User: The target is 4a-hydroxytetrahydrobiopterin dehydratase from Sphingomonas: MDIPDGWAASADGKAIDKSFAFADFSEAFGFLTRVAMHAEKIDHHPEFTSVWNKVDFRLTSHDASGVTDRDAALARAIDKLAGQ

The starting binder is a nanobody: QVQLVESGGGLVQAGGSLRLSCAASRRTDSINIMAWFRQAPGKEREFVAKINWHKGTTTYGDSVKGRFTISRDKGKNTVYLQMDSLKPEDTAVYYCAASRIYLKTNDESLFDYWGQGTQVTVSS

A model of the two together, with the target as the first chain:
Amino acid sequence: MDIPDGWAASADGKAIDKSFAFADFSEAFGFLTRVAMHAEKIDHHPEFTSVWNKVDFRLTSHDASGVTDRDAALARAIDKLAGQ
Amino acid sequence: QVQLVESGGGLVQAGGSLRLSCAASRRTDSINIMAWFRQAPGKEREFVAKINWHKGTTTYGDSVKGRFTISRDKGKNTVYLQMDSLKPEDTAVYYCAASRIYLKTNDESLFDYWGQGTQVTVSS
């Protein structure tokens, strides 16, 4: 499977990561909320860190101990929700 | 580390055109956003344009919209700024900048890498 554009494999190769920065906390949190609703709908959830205007994502499938097509699909959805 | 080198600056008469280039190192696969900023004498640095490196989506500052066009050539690791209908107010040092993260904002503090700048002077 191909890693979506702008996502990078983690150092151990078991996850894909991407970071986003917004104008302020409200925009970052609103974006994260939309990601959360989508993640719940597809039953596949990201690891994330949200600090002020920045959101960092890490996507992995812990039942597969690595990256799967579900992670790639979630990554593409996150990009779309960010307006990419 | 990404290194950015601008070129194409110079002196031009009002109404004229210039094309700036910014060559990036071979490590552009870690770059999400490329941008141009400018700083006129005695003024704060201002956002000019940015491009999503992967998708090509562009954003422009209000003062240049309709006159300037940002583009990129991924094969050459280069971003361009085509500047048309130049005005004396466009006189500034133009800086190329890059960010490793996706930016929905134009805050210069979020850009990781900067070029040395190239002078553009528009005579009236």

Where does it sit?

Expert: Along the target's Lys18 to Ala21 strand, also reaching Phe22, the Asp5 and Gly6 loop, and Ala82 and Gln84 at the chain's end. Numbering is sequential along each chain. Every structure, gain, loss and tie here is computed rather than measured.

User: The first step changes binder Asn32 to Trp, His54 to Asn and Leu110 to Asn. On the target, Asn32 grazes Gly6 and Lys18, His54 rests against Asp5 and Gly6, and Leu110 brushes Ala21 and Asn53. And binding?

Expert: Greatly impaired, by prediction. No reliable pose emerges to show why.

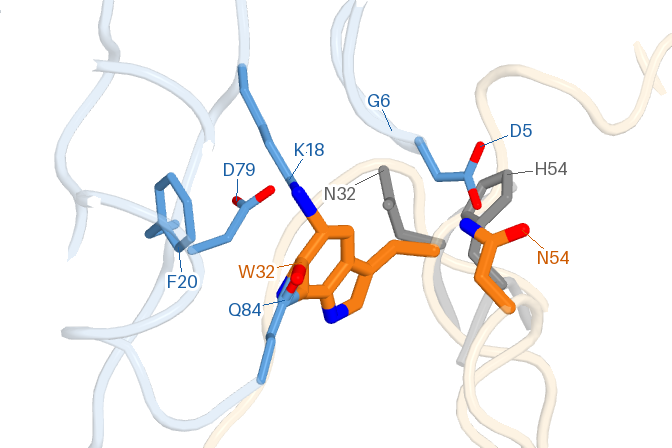
Asn32 to Trp and His54 to Asn near target Asp5, Gly6 and Lys18, with old side chains gray, new ones orange and target residues blue. Only one of the repeated predictions is pictured each time, with dashes for its possible hydrogen bonds; only those that persist from model to model count as bonds in the text.

User: What happens with Asn52 to Arg, Leu103 to Tyr and Lys104 to Ile? The first two skim target Gln84 and Ala21 respectively; Lys104 pairs backbones with Ala21 and touches Phe22.

Expert: Predicted binding gets much weaker, with no trustworthy placement. The start remains the incumbent, our best so far.

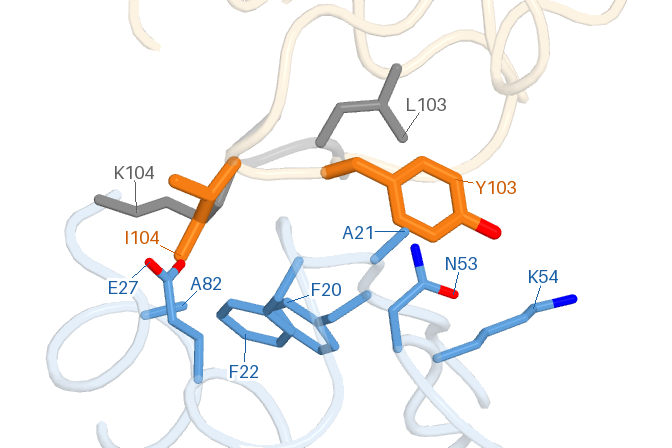
Lys104 to Ile and Leu103 to Tyr, overlaid on the earlier pose, near target Ala21 and Phe22.

User: Do His54 to Tyr and Tyr102 to Phe weaken or strengthen the grip? His54 meets target Asp5 and Gly6; Tyr102 pairs backbones with Ser19 and Ala21 and contacts Phe20, Ala82 and Gln84.

Expert: They strengthen the modelled grip, and both carry forward. All those partners stay the same, so the contacts don't explain the gain.

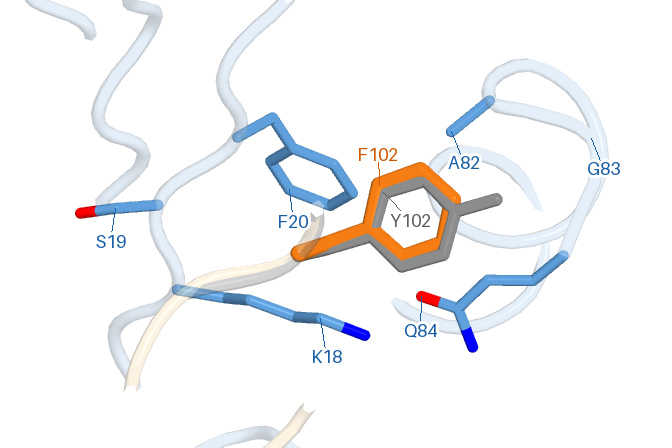
Tyr102 to Phe beside target Phe20, Ala82 and Gln84.

User: Is binding tighter or looser with Tyr54 to Phe, Ile101 to Val and Leu103 to Lys? Tyr54 covers the target's Asp5 loop, Ile101 touches Ser19, and Leu103 grazes Ala21.

Expert: Far looser, as computed. Without a dependable pose, the cause stays open.

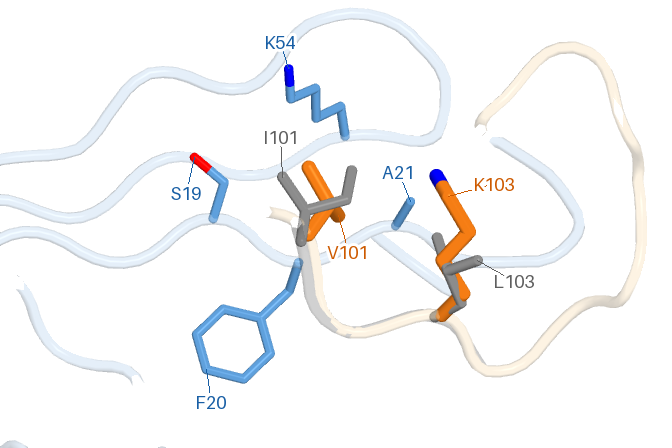
Ile101 to Val and Leu103 to Lys near target Ser19 and Ala21.

User: Is affinity gained or lost with Thr57 to Ile, Leu103 to Ile and Leu110 to Thr? Thr57 brushes target Gln84, both leucines Ala21, and Leu110 also Asn53 and Lys54.

Expert: Much predicted affinity is lost, and the placement becomes uncertain. Lightly touching residues may still help shape the binder's loops.

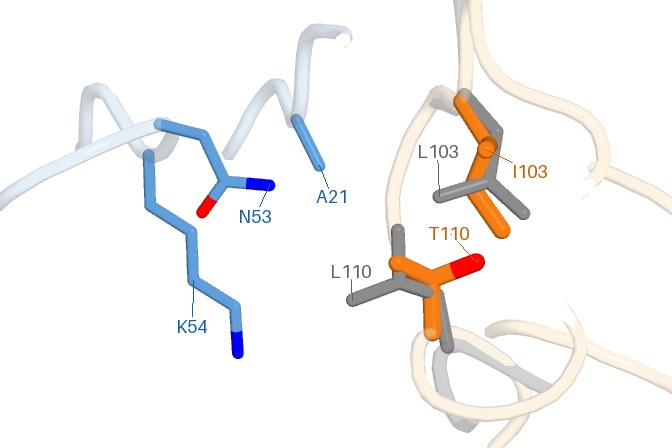
Leu110 to Thr and Leu103 to Ile near target Ala21, Asn53 and Lys54.

User: Will the target be held less tightly after Lys55 to Arg, Ile101 to Thr and Leu110 to Phe? Lys55 contacts target Gln84, Ile101 contacts Ser19, and Leu110 skims Ala21, Asn53 and Lys54.

Expert: No, much more tightly in the prediction, making this the incumbent. Arg55 keeps target Gln84, Thr101 spans Ser19 to Ala21, and Phe110 presses where leucine only skimmed. Binder Asn32 now sits against Gly6 and hydrogen-bonds to Lys18, while binder Thr105 reaches Ala21. A closer fit along the strand probably helps, though no single change can be credited.

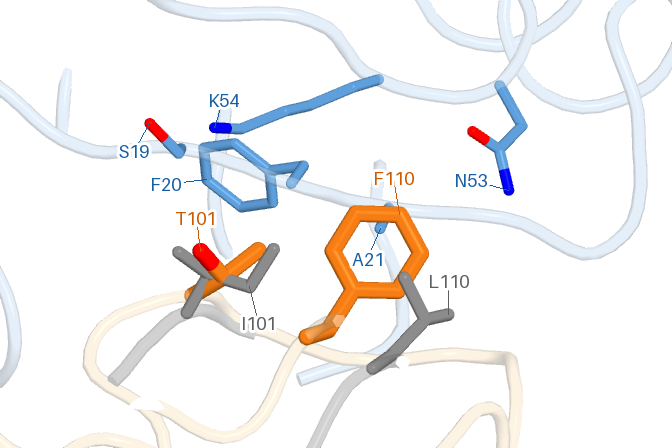
Ile101 to Thr and Leu110 to Phe near target Ser19, Ala21 and Asn53.

User: Next are Asn32 to Ser, Tyr54 to Glu and Phe110 to Trp. Asn32 hydrogen-bonds to target Gly6 and Lys18, Tyr54 covers the Asp5 loop, and Phe110 meets Ala21, Asn53 and Lys54. And binding?

Expert: Predicted to be badly impaired, with no credible pose. Glutamate might repel target Asp5, and tryptophan might be too bulky.

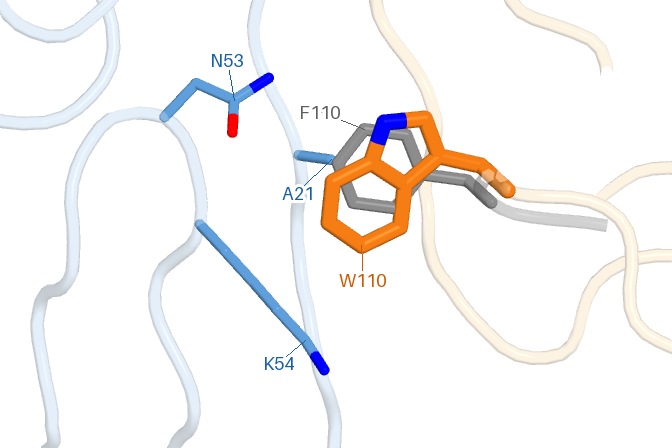
Phe110 to Trp beside target Ala21, Asn53 and Lys54.

User: What happens with Asp29 to Ile, Ser30 to Ile and Phe102 to Ser? Asp29 has no stable partner, Ser30 grazes target Ala8, and Phe102 lies against Phe20, Ala82 and Gln84.

Expert: Modelled binding weakens sharply. Ile30 settles on target Ala8. Ser102 keeps the backbone pairing and Phe20 contact and hydrogen-bonds to Gln84, but loses Ala82; binder Asn32 releases Lys18. Backbone pairing may be insufficient without a ring filling this space.

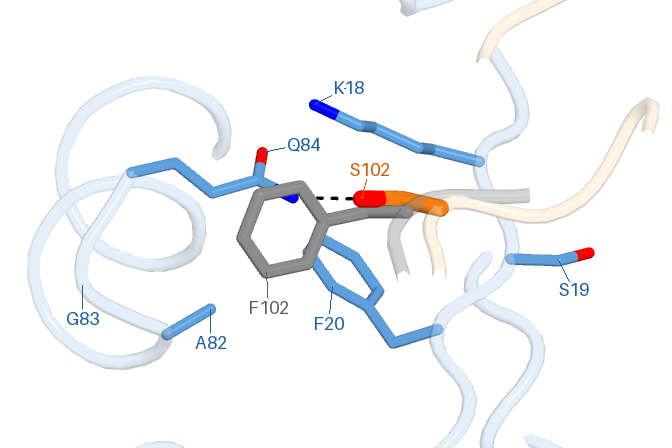
Phe102 to Ser near target Phe20, Ala82 and Gln84.

User: Do Asp29 to Ser, Tyr54 to Arg and Phe110 to Asp weaken or strengthen the grip? Asp29 is unengaged, Tyr54 covers the target's Asp5 loop, and Phe110 its Ala21 patch.

Expert: They greatly weaken the computed grip. Ser29 gains a backbone bond to target Gly6, but Arg54 makes only glancing contacts, Asp110 disengages, and binder Thr105 leaves Ala21 and Phe22. Lost nonpolar packing is a likely cause.

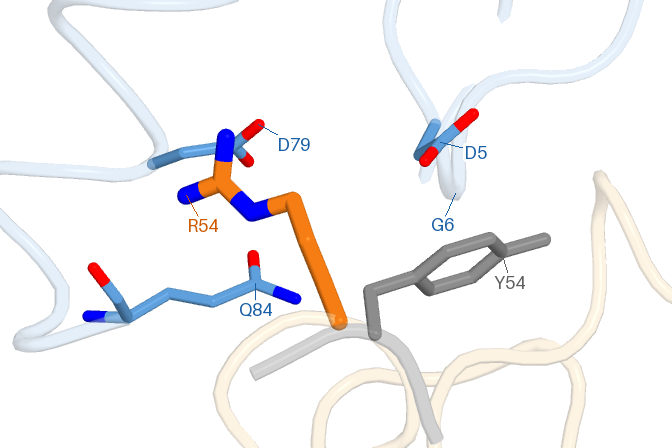
Tyr54 to Arg near target Asp5, Asp79 and Gln84.

User: Tighter or looser with Asn32 to Gln, Tyr54 to His and Phe102 to Tyr? Asn32 bonds to target Gly6 and Lys18, Tyr54 meets the Asp5 loop, and Phe102 touches Phe20, Ala82 and Gln84.

Expert: Much looser, by prediction. Gln32 loses target Lys18 and Tyr102 loses Ala82, whose backbone now bonds to binder Lys104. His54 keeps its partners, though its smaller ring may cover them less well.

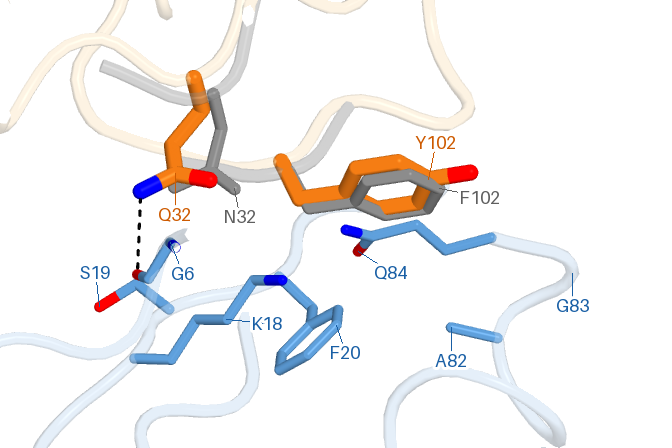
Phe102 to Tyr and Asn32 to Gln near target Gly6, Lys18 and Phe20.

User: Is affinity gained or lost with Asp29 to Ala, Tyr54 to Val and Arg55 to Ile? Asp29 is free, Tyr54 touches target Asp5 and Gly6, and Arg55 touches Gln84.

Expert: Neither; predicted affinity is roughly conserved, and the incumbent stays. Val54 contacts target Asp5 and Gln84, Ile55 keeps Gln84, and Ala29 pairs backbones with Gly6. Binder Lys74 gains a salt bridge to Asp5, while Phe110 loses target Asn53. Gains and losses plausibly cancel.

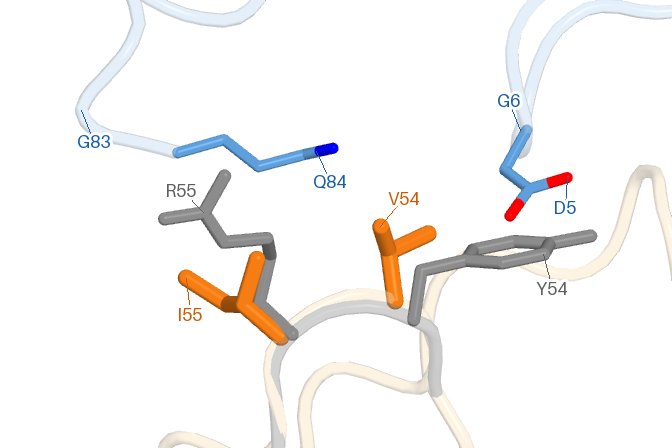
Tyr54 to Val and Arg55 to Ile near target Asp5 and Gln84.

User: Will the hold be looser after Asn32 to Gln and Lys104 to Thr? Asn32 bonds to target Gly6 and Lys18; Lys104 pairs with Ala21 and touches Phe22.

Expert: Yes, far looser as modelled. Thr104 keeps its contacts and adds a bond to target Ala21, but binder Thr105 leaves that residue and Gln32 loses Lys18. Both steps with Gln32 fare poorly, so its extra length may fit badly.

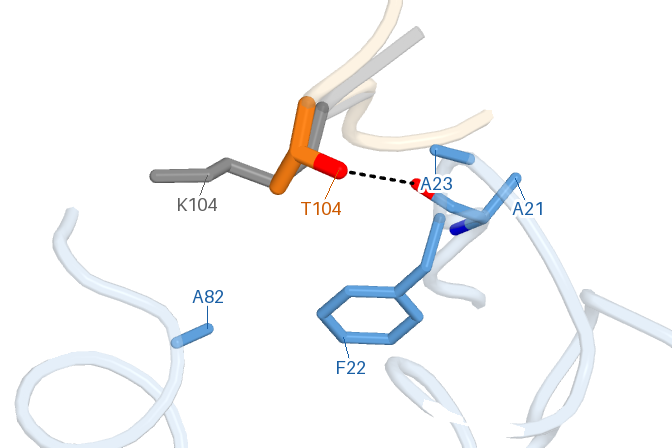
Lys104 to Thr beside target Ala21 and Phe22.

User: Now Asn52 to Asp, Phe102 to Tyr and Phe110 to Leu. Asn52 grazes target Gln84; Phe102 touches Phe20, Ala82 and Gln84; Phe110 covers Ala21, Asn53 and Lys54. And binding?

Expert: Predicted to improve, so all three carry forward. Asp52 still grazes target Gln84, Tyr102 trades Ala82 for Lys18, and Leu110 keeps only Ala21. Binder Lys104 bonds to Ala82's backbone, while Asn32 loses Lys18 and Thr105 loses Ala21, so those two contacts seem dispensable. The source of the gain is unclear.

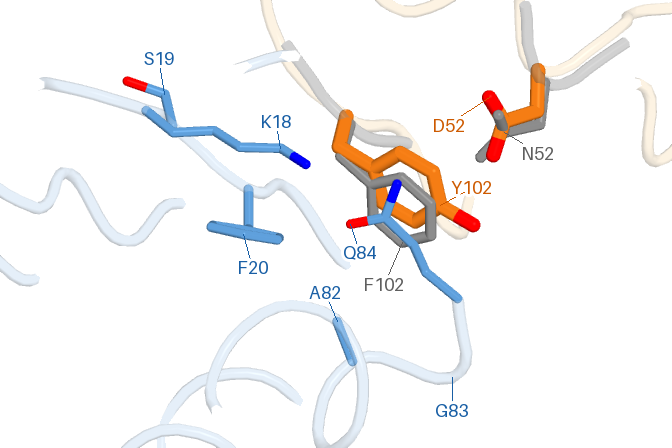
Phe102 to Tyr and Asn52 to Asp near target Lys18, Phe20 and Gln84.

User: What happens with Tyr54 to Asn, Arg55 to Lys and Leu110 to Ser? They touch the target's Asp5 loop, Gln84 and Ala21 respectively.

Expert: Computed binding gets much weaker. Lys55 adds a bond to target Gln84's backbone, but Asn54 loses Gly6 and Ser110 detaches. Small polar side chains probably cover too little surface.

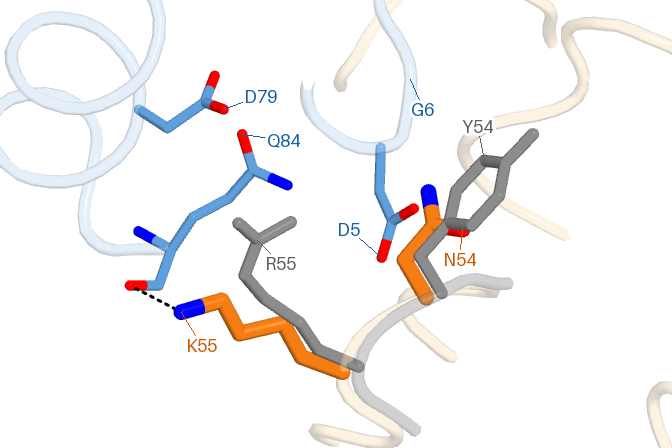
Arg55 to Lys and Tyr54 to Asn near target Asp5, Gly6 and Gln84.

User: Do Tyr54 to Ala, Arg55 to Gln and Leu103 to Pro weaken or strengthen the grip? The first two meet the target's Asp5 loop and Gln84; Leu103 brushes Ala21.

Expert: They severely weaken the predicted grip, leaving no reliable pose. Proline could distort the strand pairing, though every replacement of Leu103 so far accompanies a similar loss.

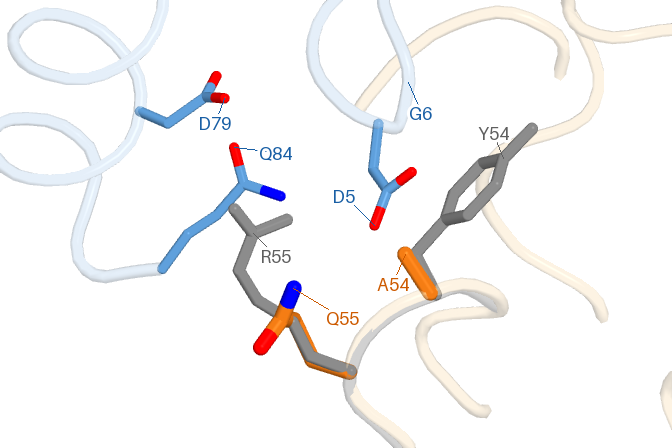
Arg55 to Gln and Tyr54 to Ala, overlaid on the earlier pose, near target Asp5 and Gln84.

User: Tighter or looser with Tyr54 to Gln and Tyr102 to Thr? Tyr54 covers target Asp5 and Gly6; Tyr102 lies against Lys18, Phe20 and Gln84.

Expert: Far looser, as computed. The placement is uncertain, but removing both rings plausibly costs too much packing.

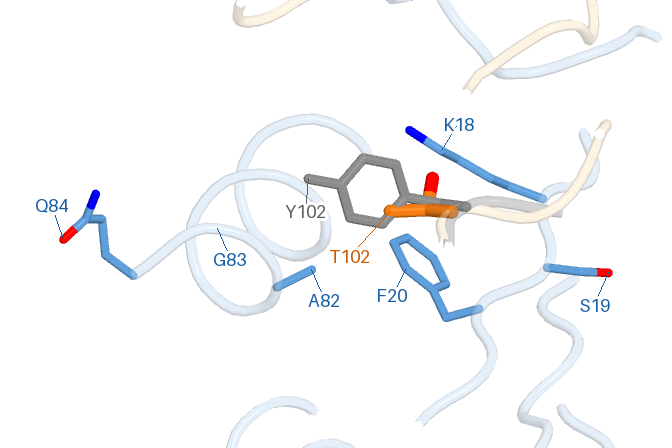
Tyr102 to Thr near target Lys18, Phe20 and Gln84.

User: Will the target be held less tightly after Tyr54 to Gln and Leu110 to Thr? They contact its Asp5 loop and Ala21 respectively.

Expert: Yes, much less tightly in the prediction. Gln54 loses target Gly6 and Thr110 has no lasting contact. Binder Asn32 regains its bond to Lys18, apparently too little compensation.

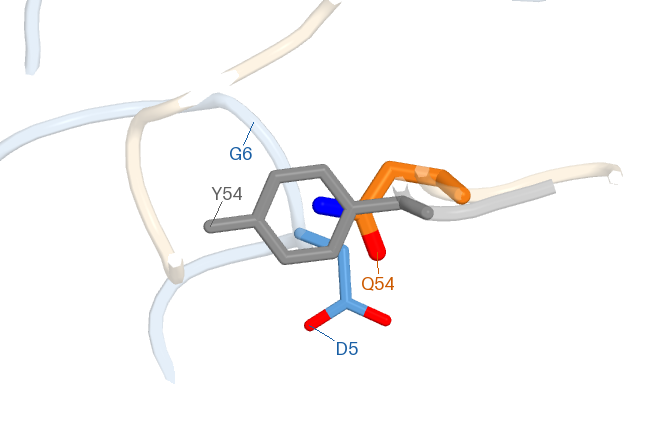
Tyr54 to Gln beside target Asp5 and Gly6.

User: Which design is best overall?

Expert: The incumbent from step thirteen, predicted to bind far better than the start. It carries Asn52 to Asp, His54 to Tyr, Lys55 to Arg and Ile101 to Thr: QVQLVESGGGLVQAGGSLRLSCAASRRTDSINIMAWFRQAPGKEREFVAKIDWYRGTTTYGDSVKGRFTISRDKGKNTVYLQMDSLKPEDTAVYYCAASRTYLKTNDESLFDYWGQGTQVTVSS

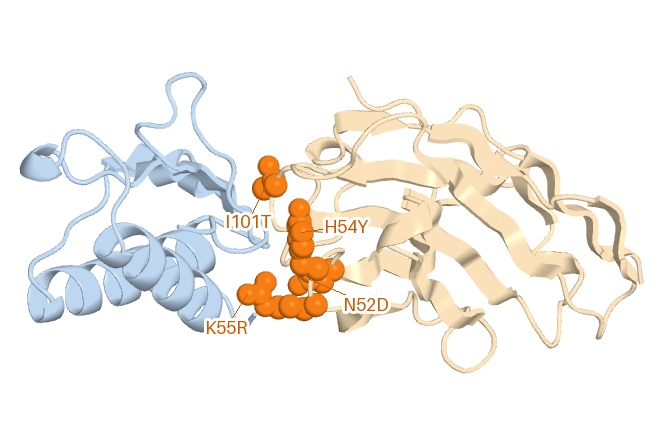
The final complex, target pale blue and binder pale orange, with side chains that differ from the start as orange spheres.

User: What does this target want from a binder?

Expert: The predictions favor a CDR3 loop whose backbone, at 102 and 104, pairs with target Ser19 and Ala21. Around that they favor Tyr or Phe at 102 against target Phe20, Thr101 along the strand, Lys104 and Thr105 against target Phe22, and Leu or Phe at 110 over target Ala21. In the other loops they favor Asn32 on target Gly6, Tyr54 across target Asp5 and Gly6, and Arg55 against target Gln84, with Asp52 nearby. Val54 with Ile55 is tolerated in one combination.

They disfavor small polar residues at binder positions 102 and 110, charged or amide side chains at 54, and replacing Asn32 or Leu103. Because every step combines changes, these individual preferences remain inferences.